Side-chain swaps in an antibody Fv against a putative Fis-like DNA-binding protein

The target, a putative Fis-like DNA-binding protein from Xanthomonadaceae: MRRYLRDLDGCDADDVYEIVLREMEIPLFVEVLNHCEGNQSRAAAMLGIHRATLRKKLKEYGISA

The starting Fv: VH: EVQLVQSGAEVKKPGASVKVSCKASGYTFIKYAIHWVRQAPGQGLEWIGYISPLFGTITYRRKFQGRVTMTADTSTSTVYMELSSLRSEDTAVYYCARAGKGGPGYFYFDYWGQGTLVTVSS VL: DVQVTQSPSSLSASVGDRVTITCRSSQSKGSYVNIEWASWYLHKPGKAPQLLIYEASKRASGVPDRFSGSGSGTDFTLTISSLQPEDFATYYCQQYDLSTWTFGQGTKVEIK

Predicted structure:
Amino acid sequence: MRRYLRDLDGCDADDVYEIVLREMEIPLFVEVLNHCEGNQSRAAAMLGIHRATLRKKLKEYGISA
Amino acid sequence: EVQLVQSGAEVKKPGASVKVSCKASGYTFIKYAIHWVRQAPGQGLEWIGYISPLFGTITYRRKFQGRVTMTADTSTSTVYMELSSLRSEDTAVYYCARAGKGGPGYFYFDYWGQGTLVTVSS
Amino acid sequence: DVQVTQSPSSLSASVGDRVTITCRSSQSKGSYVNIEWASWYLHKPGKAPQLLIYEASKRASGVPDRFSGSGSGTDFTLTISSLQPEDFATYYCQQYDLSTWTFGQGTKVEIK
């Protein structure tokens, strides 16, 4: 039991969530930013998230508008 | 240790098909996309497409659309690339490569297979 | 579609020389978005390509300090501060344009 839990320890679980999030967010943010003609404030509003949150994620993903 | 081990060299006639395997080890197979890249003699590297086992997502470069098929077998941690209707221009070394994980690094290839020479001759 | 151009296509150099290779991409018409990172690979005949630099400036594991990358947007540079005998190879930059992973045409670094 303990070895099984150690093998599943947060590394794989954390990684899967992040991987899924990236696969969805990168194309989503690119499409929304292009729709908003590069205006990050409009894009954040359309996405339903704060401008600061979008800016942080764009920096993390290497995306500029 | 991450390893990508490819099947051996192939010699084919024009119009035939070739299927190259890429067996992954040393990491959680489903988490990483596998890309295929080739190099024809005297040429640079050319991206062909990728498969993501996690999502079952497959993308082919437009040039290869209709001639290339990529599949994954999660039980054996193996990716396959099949190229059909072979021409002499398809003579190349074919590499599988793992997309980098974490952060923005998924836009680069951190581990590569040893390459598989496919020769198309009449 | 984005085109990726390296400069020079080839160069001759001696051990100890400082070598600079540039990589420039076109921007797709109608796009308001760039991926600001490039990666660099070393390729020797008979061997698989080897990642040197990712995210424009980060060295891959085990890559010597003499390799450095810089740049952003559409212009990127690989610098080898003091060329070593094992550095004679072909170098490729690679960029992602949201649909395609595109390699530059390569830069062959030869012994003078």

Binder residues carry HC (heavy chain) or LC (light chain), and all others belong to the target. Numbering is sequential along each chain. All structures and changes in binding described here come from computation, not experiment.

The site has two parts. The heavy chain meets an acidic stretch, where HC Lys31 and HC Lys101 form salt bridges with Asp15 and HC Phe55 rests against Glu23. The light chain, mainly through CDR-L1, covers helical Val30, Leu33 and Asn34 and makes backbone hydrogen bonds with Gly62 and Ser64 in the target's tail. Each design modifies the template, the best sequence so far, beginning with the starting Fv.

1. LC Tyr32Phe ranks about level with the template and is not kept. The backbone hydrogen bond to target Asn34 and the packing against Glu37 both survive, so the hydroxyl appears dispensable.

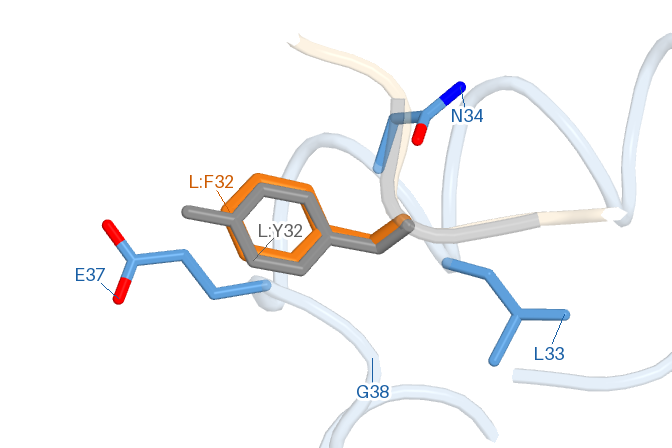
LC Tyr32Phe near target Asn34 and Glu37, with the old side chain gray, the new one orange and target residues blue. Only one of the repeated predictions is pictured each time, with dashes for its possible hydrogen bonds; the text counts only contacts that most of the models share.

2. LC Tyr32Val also leaves predicted binding about the same, and the template stands. Valine retains that backbone bond and still touches Glu37, suggesting that the position does not need a ring.

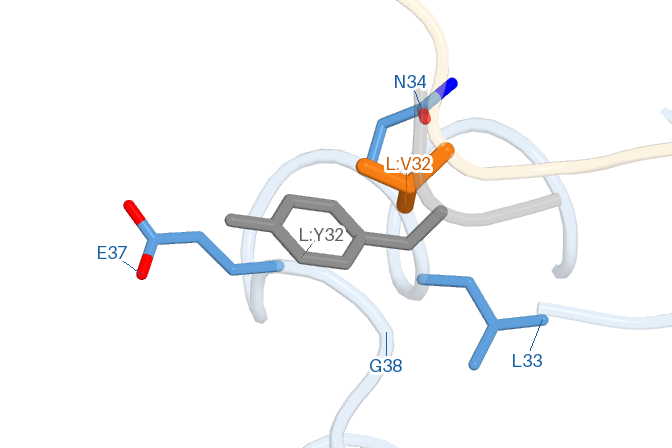
LC Tyr32Val beside target Asn34, Glu37 and Gly38.

3. HC Phe55Asn, LC Val33Gln and LC Glu36His together rank far lower and are dropped. In the template, these positions contact Glu23, the Val30/Leu33 patch and the tail, respectively. The design cannot be placed reliably on the target, so its contacts are unknown. Polar glutamine may suit the hydrophobic patch poorly, but no single swap can be blamed.

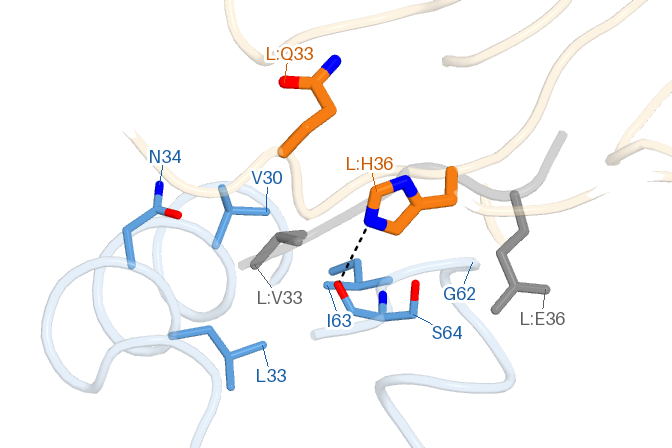
LC Glu36His and LC Val33Gln with target Val30, Leu33, Gly62 and Ser64.

4. With LC Gly30Tyr, the modelled interaction gets stronger, and this design becomes the template. Glycine only grazes target Asn34, whereas tyrosine lies against Val30, Glu31 and Asn34 and hydrogen-bonds to Glu31. A large ring with a polar tip plausibly suits this partly hydrophobic, partly polar helix face. Hydrogen bonds also appear between the LC Ser31 backbone and target Asn34, and between HC Tyr106 and Arg22.

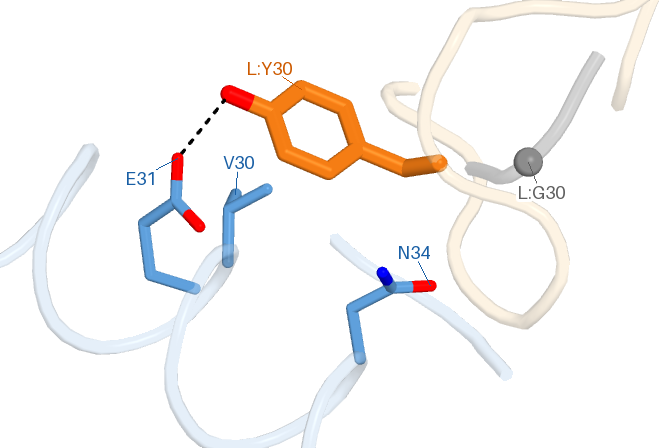
LC Gly30Tyr with target Val30, Glu31 and Asn34, the old binder overlaid on the new pose.

5. Combining HC Lys31Thr, HC Phe55Tyr and HC Gly103Ile makes little difference to the ranking, and none is kept. The lysine's salt bridges to Asp12, Asp14 and Asp15 disappear as the pose shifts. Threonine hydrogen-bonds to Tyr4, tyrosine bonds to the Val20 backbone, and isoleucine reaches Glu18 and Tyr61. Gains and losses may cancel.

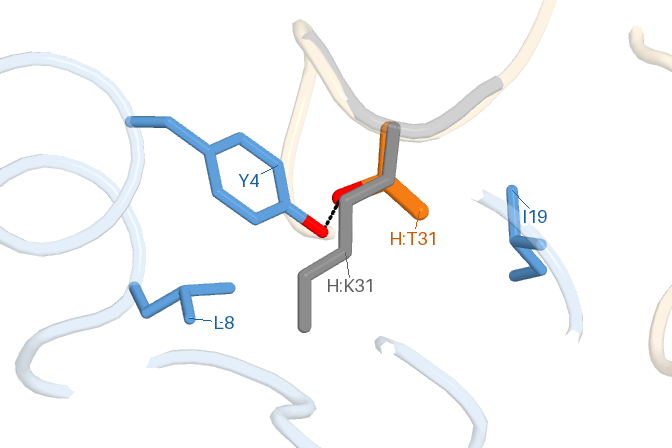
HC Lys31Thr with target Tyr4, Leu8 and Ile19, the old binder overlaid on the new pose.

6. LC Asn34Lys gives a better predicted binder and joins the template. Both residues make the same backbone-to-backbone hydrogen bond with Ser64, so the contacts do not explain the gain. Added positive charge might complement the acidic site, though no new salt bridge appears.

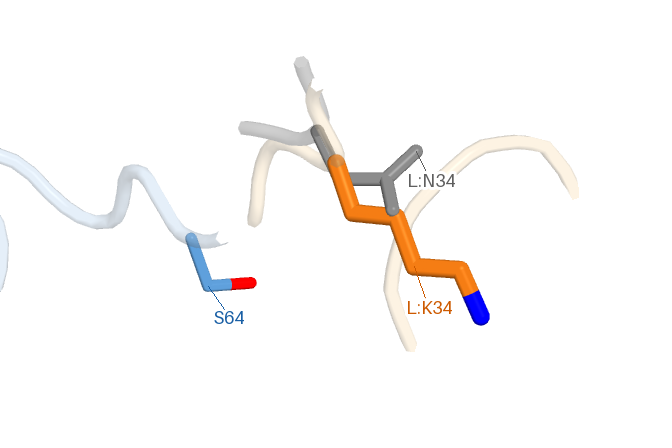
LC Asn34Lys beside target Ser64.

7. HC Leu54Ile, HC Phe55Leu and LC Tyr32Leu are jointly expected to hurt binding, so the template stays. In CDR-H2, isoleucine adds contact with Val16 while leucine gives up Met1. In CDR-L1, LC positions 31 and 32 both lose their backbone bonds to target Asn34. That looser hold on the helix is a plausible cause, but the swaps are not separated here.

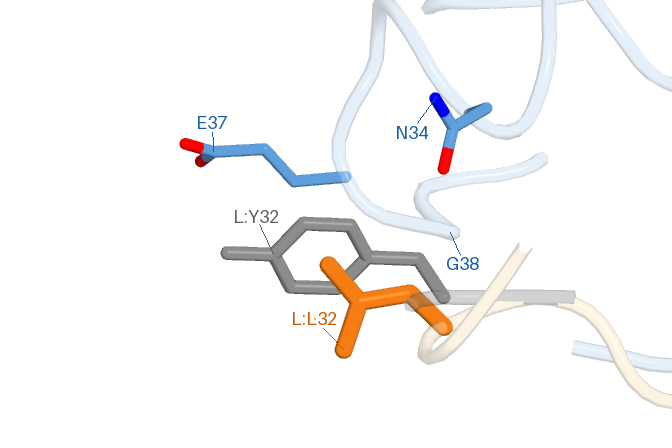
LC Tyr32Leu near target Asn34, Glu37 and Gly38.

8. The design carrying HC Phe55Ile, LC Tyr30His and LC Trp37Val ranks lower and is set aside. Isoleucine still meets Val20 and Glu23, but histidine loses the tyrosine's Glu31 bond and most of its packing. Valine hardly reaches the target, whereas tryptophan covers Ile26, Val30 and Ile63 and bonds to the Tyr61 backbone. Shrinking two well-packed aromatics probably contributes to the drop.

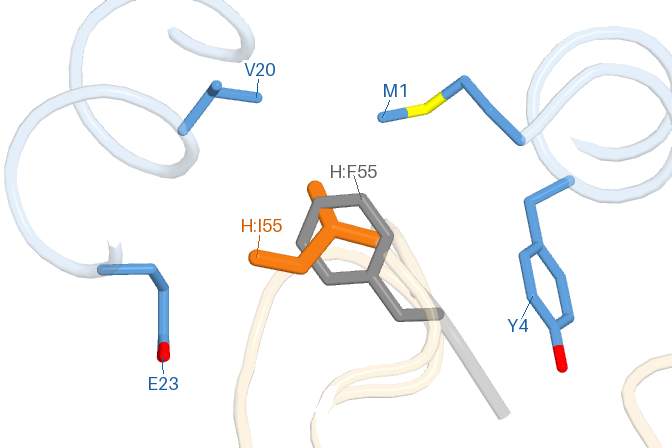
HC Phe55Ile with target Met1, Tyr4, Val20 and Glu23.

9. HC Pro53Trp has no clear effect on predicted binding and is not adopted. Tryptophan settles against Tyr4, which proline only brushes. Neighbouring HC Leu54 gains contacts but leaves Ile19, and HC Phe55 leaves Val20, so the extra bulk seems mainly to redistribute packing.

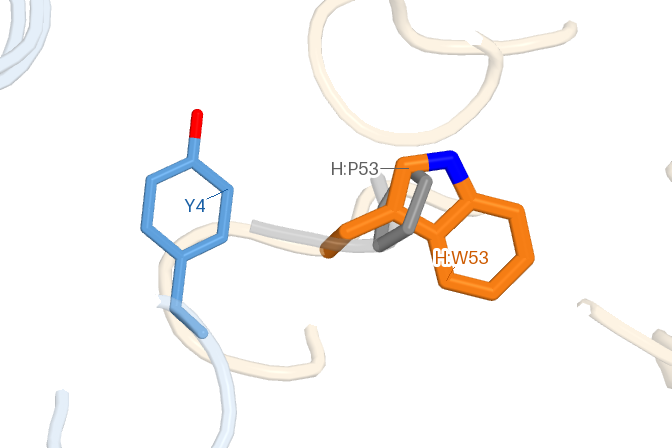
HC Pro53Trp beside target Tyr4.

10. After HC Thr28Pro, the ranking holds about steady, and the template is unchanged. Threonine's contact with Cys11 gives way to a glancing approach to Asp12, suggesting that this CDR-H1 contact contributes little.

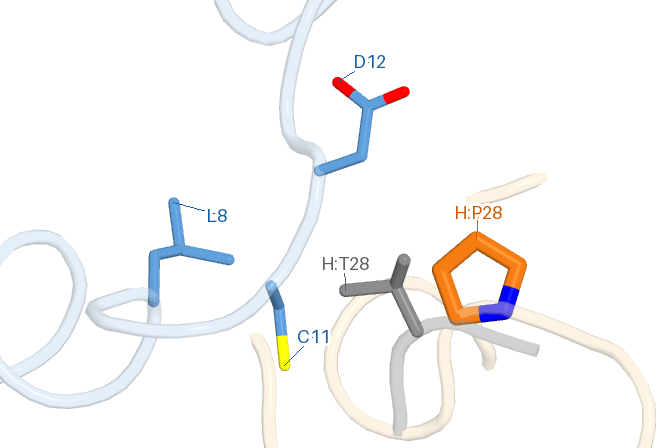
HC Thr28Pro near target Leu8, Cys11 and Asp12.

11. HC Phe55Leu alone ranks alongside the template and is not carried forward. Leucine keeps Glu23 but loses Met1 and Val20, so the ring's reach seems unnecessary. This points to the other swaps, or their combination, as the problem in design 7.

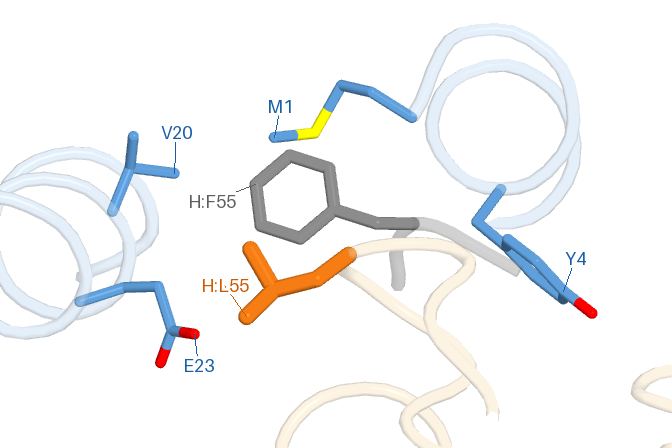
HC Phe55Leu with target Met1, Val20 and Glu23.

12. LC Val33Thr weakens the modelled interaction, so valine stays. Threonine keeps contact with target Leu33, touches Ile63 and adds a hydrogen bond to Asn34, while LC Tyr30 loses its packing against Glu31. The two side chains are similar in shape, so stripping water from a hydroxyl beside hydrophobic residues may cost more than the new bond returns.

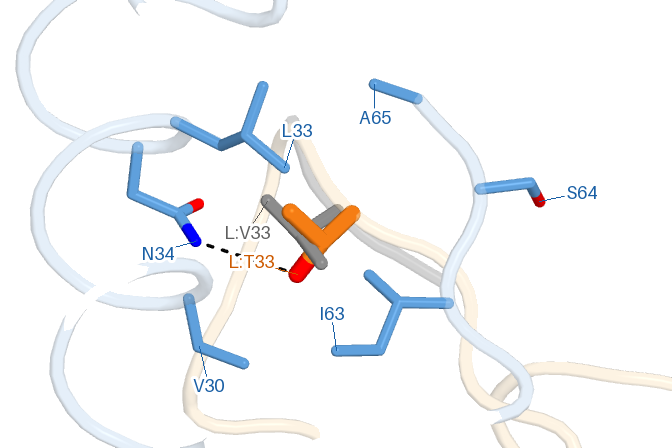
LC Val33Thr among target Val30, Leu33, Asn34 and Ile63.

13. HC Gly102Lys is expected neither to help nor to hurt, and glycine remains. Lysine adds a salt bridge to Asp15, packing against Ile19 and a backbone bond to Arg22, where glycine makes almost no contact. The cost of ordering and desolvating a long, charged side chain may offset these additions.

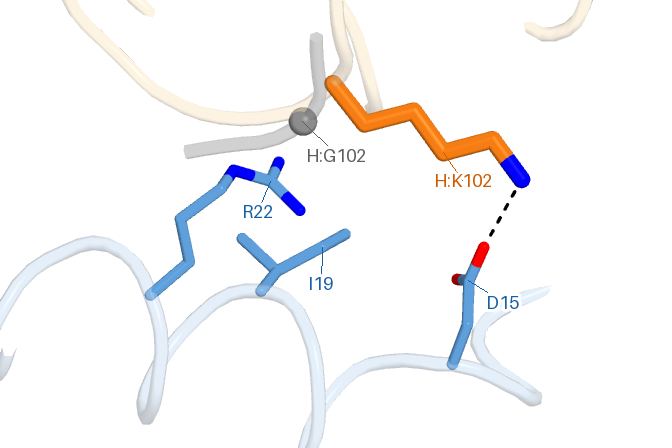
HC Gly102Lys near target Asp15, Ile19 and Arg22.

14. HC Phe55Asn, LC Ser31Arg and LC Ile35Phe together rank higher, and all three enter the template. Asparagine gives up most of the old ring's contacts, and arginine retains the backbone bond to target Asn34. Phenylalanine, replacing a largely unengaged isoleucine, reaches Val30 as LC Trp37 leaves it. HC Lys31 also gains a salt bridge to Asp12. Hydrophobic packing or added charge could account for the gain, but neither is isolated. Evidently HC Phe55Asn, also present in design 3, can be tolerated.

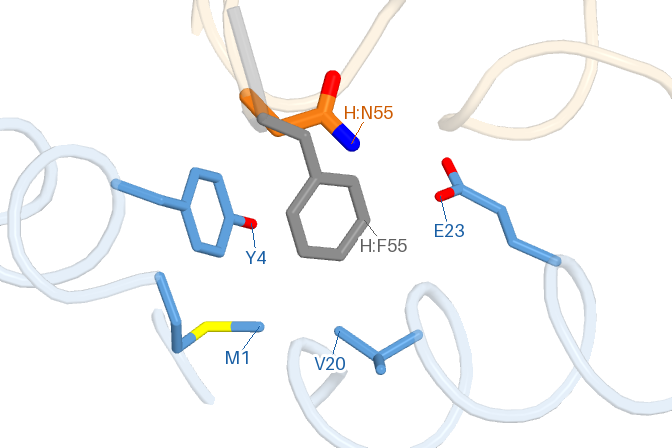
HC Phe55Asn with target Met1, Tyr4, Val20 and Glu23.

15. HC Asn55Thr, HC Tyr106Gln and LC Tyr30Glu yield a poorer predicted binder and are discarded. Threonine gains a hydrogen bond to Glu23, but glutamine loses the packing against Arg22 and glutamate makes no stable contact. LC Arg31 also loses its backbone bond to target Asn34. Repulsion between the new glutamate and target Glu31 may compound the loss of two rings.

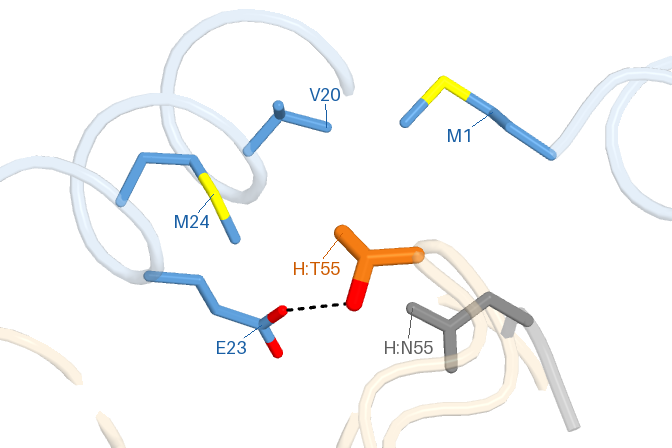
HC Asn55Thr near target Met1, Glu23 and Met24.

16. HC Asn55Gln leaves the ranking essentially unchanged, so asparagine stays. The longer amide only skims Met1, Tyr4, Val20 and Glu23. New hydrogen bonds from HC Gly56 to Tyr4 and HC Thr74 to Asp7 may balance the lost salt bridge between HC Lys31 and Asp12.

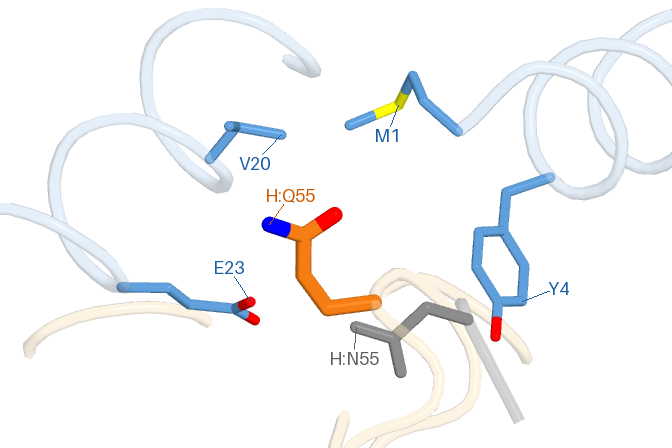
HC Asn55Gln with target Met1, Tyr4, Val20 and Glu23.

Design 14 is the best overall. It carries LC Gly30Tyr, LC Ser31Arg, LC Asn34Lys, LC Ile35Phe and HC Phe55Asn and ranks far higher than the start, with moderate confidence in its predicted interface.

Its sequence: VH: EVQLVQSGAEVKKPGASVKVSCKASGYTFIKYAIHWVRQAPGQGLEWIGYISPLNGTITYRRKFQGRVTMTADTSTSTVYMELSSLRSEDTAVYYCARAGKGGPGYFYFDYWGQGTLVTVSS VL: DVQVTQSPSSLSASVGDRVTITCRSSQSKYRYVKFEWASWYLHKPGKAPQLLIYEASKRASGVPDRFSGSGSGTDFTLTISSLQPEDFATYYCQQYDLSTWTFGQGTKVEIK

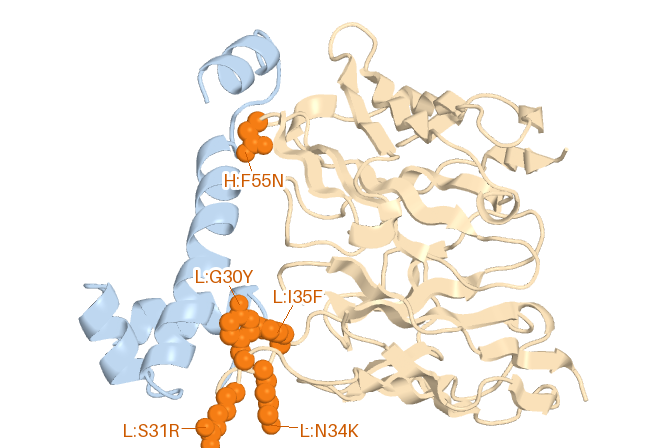
The whole final complex, with the target pale blue, the binder pale orange and side chains that differ from the start as orange spheres.

The predictions favor a CDR-L1 that fits closely over the target's Val30 to Asn34 helix face and its tail. Single swaps support tyrosine at LC 30, hydrophobic valine at LC 33 and lysine at LC 34. Support for LC Arg31, LC Phe35 and LC Trp37 comes only from combined swaps. Backbone hydrogen bonds to target Asn34, Gly62 and Ser64 look worth preserving, while LC 32 accepts tyrosine, phenylalanine or valine.

On the heavy chain, the favored model sets HC Lys31 among Asp12, Asp14 and Asp15, HC Ile30 and HC Leu54 against Tyr4, and HC Tyr106 against Arg22. This side appears more forgiving: HC 55 takes several side chains, and extra contacts at HC 53 or HC 102 bring no predicted gain. The predictions argue against threonine at LC 33 and, less directly, against smaller or acidic residues at LC 30 and a small residue at LC 37.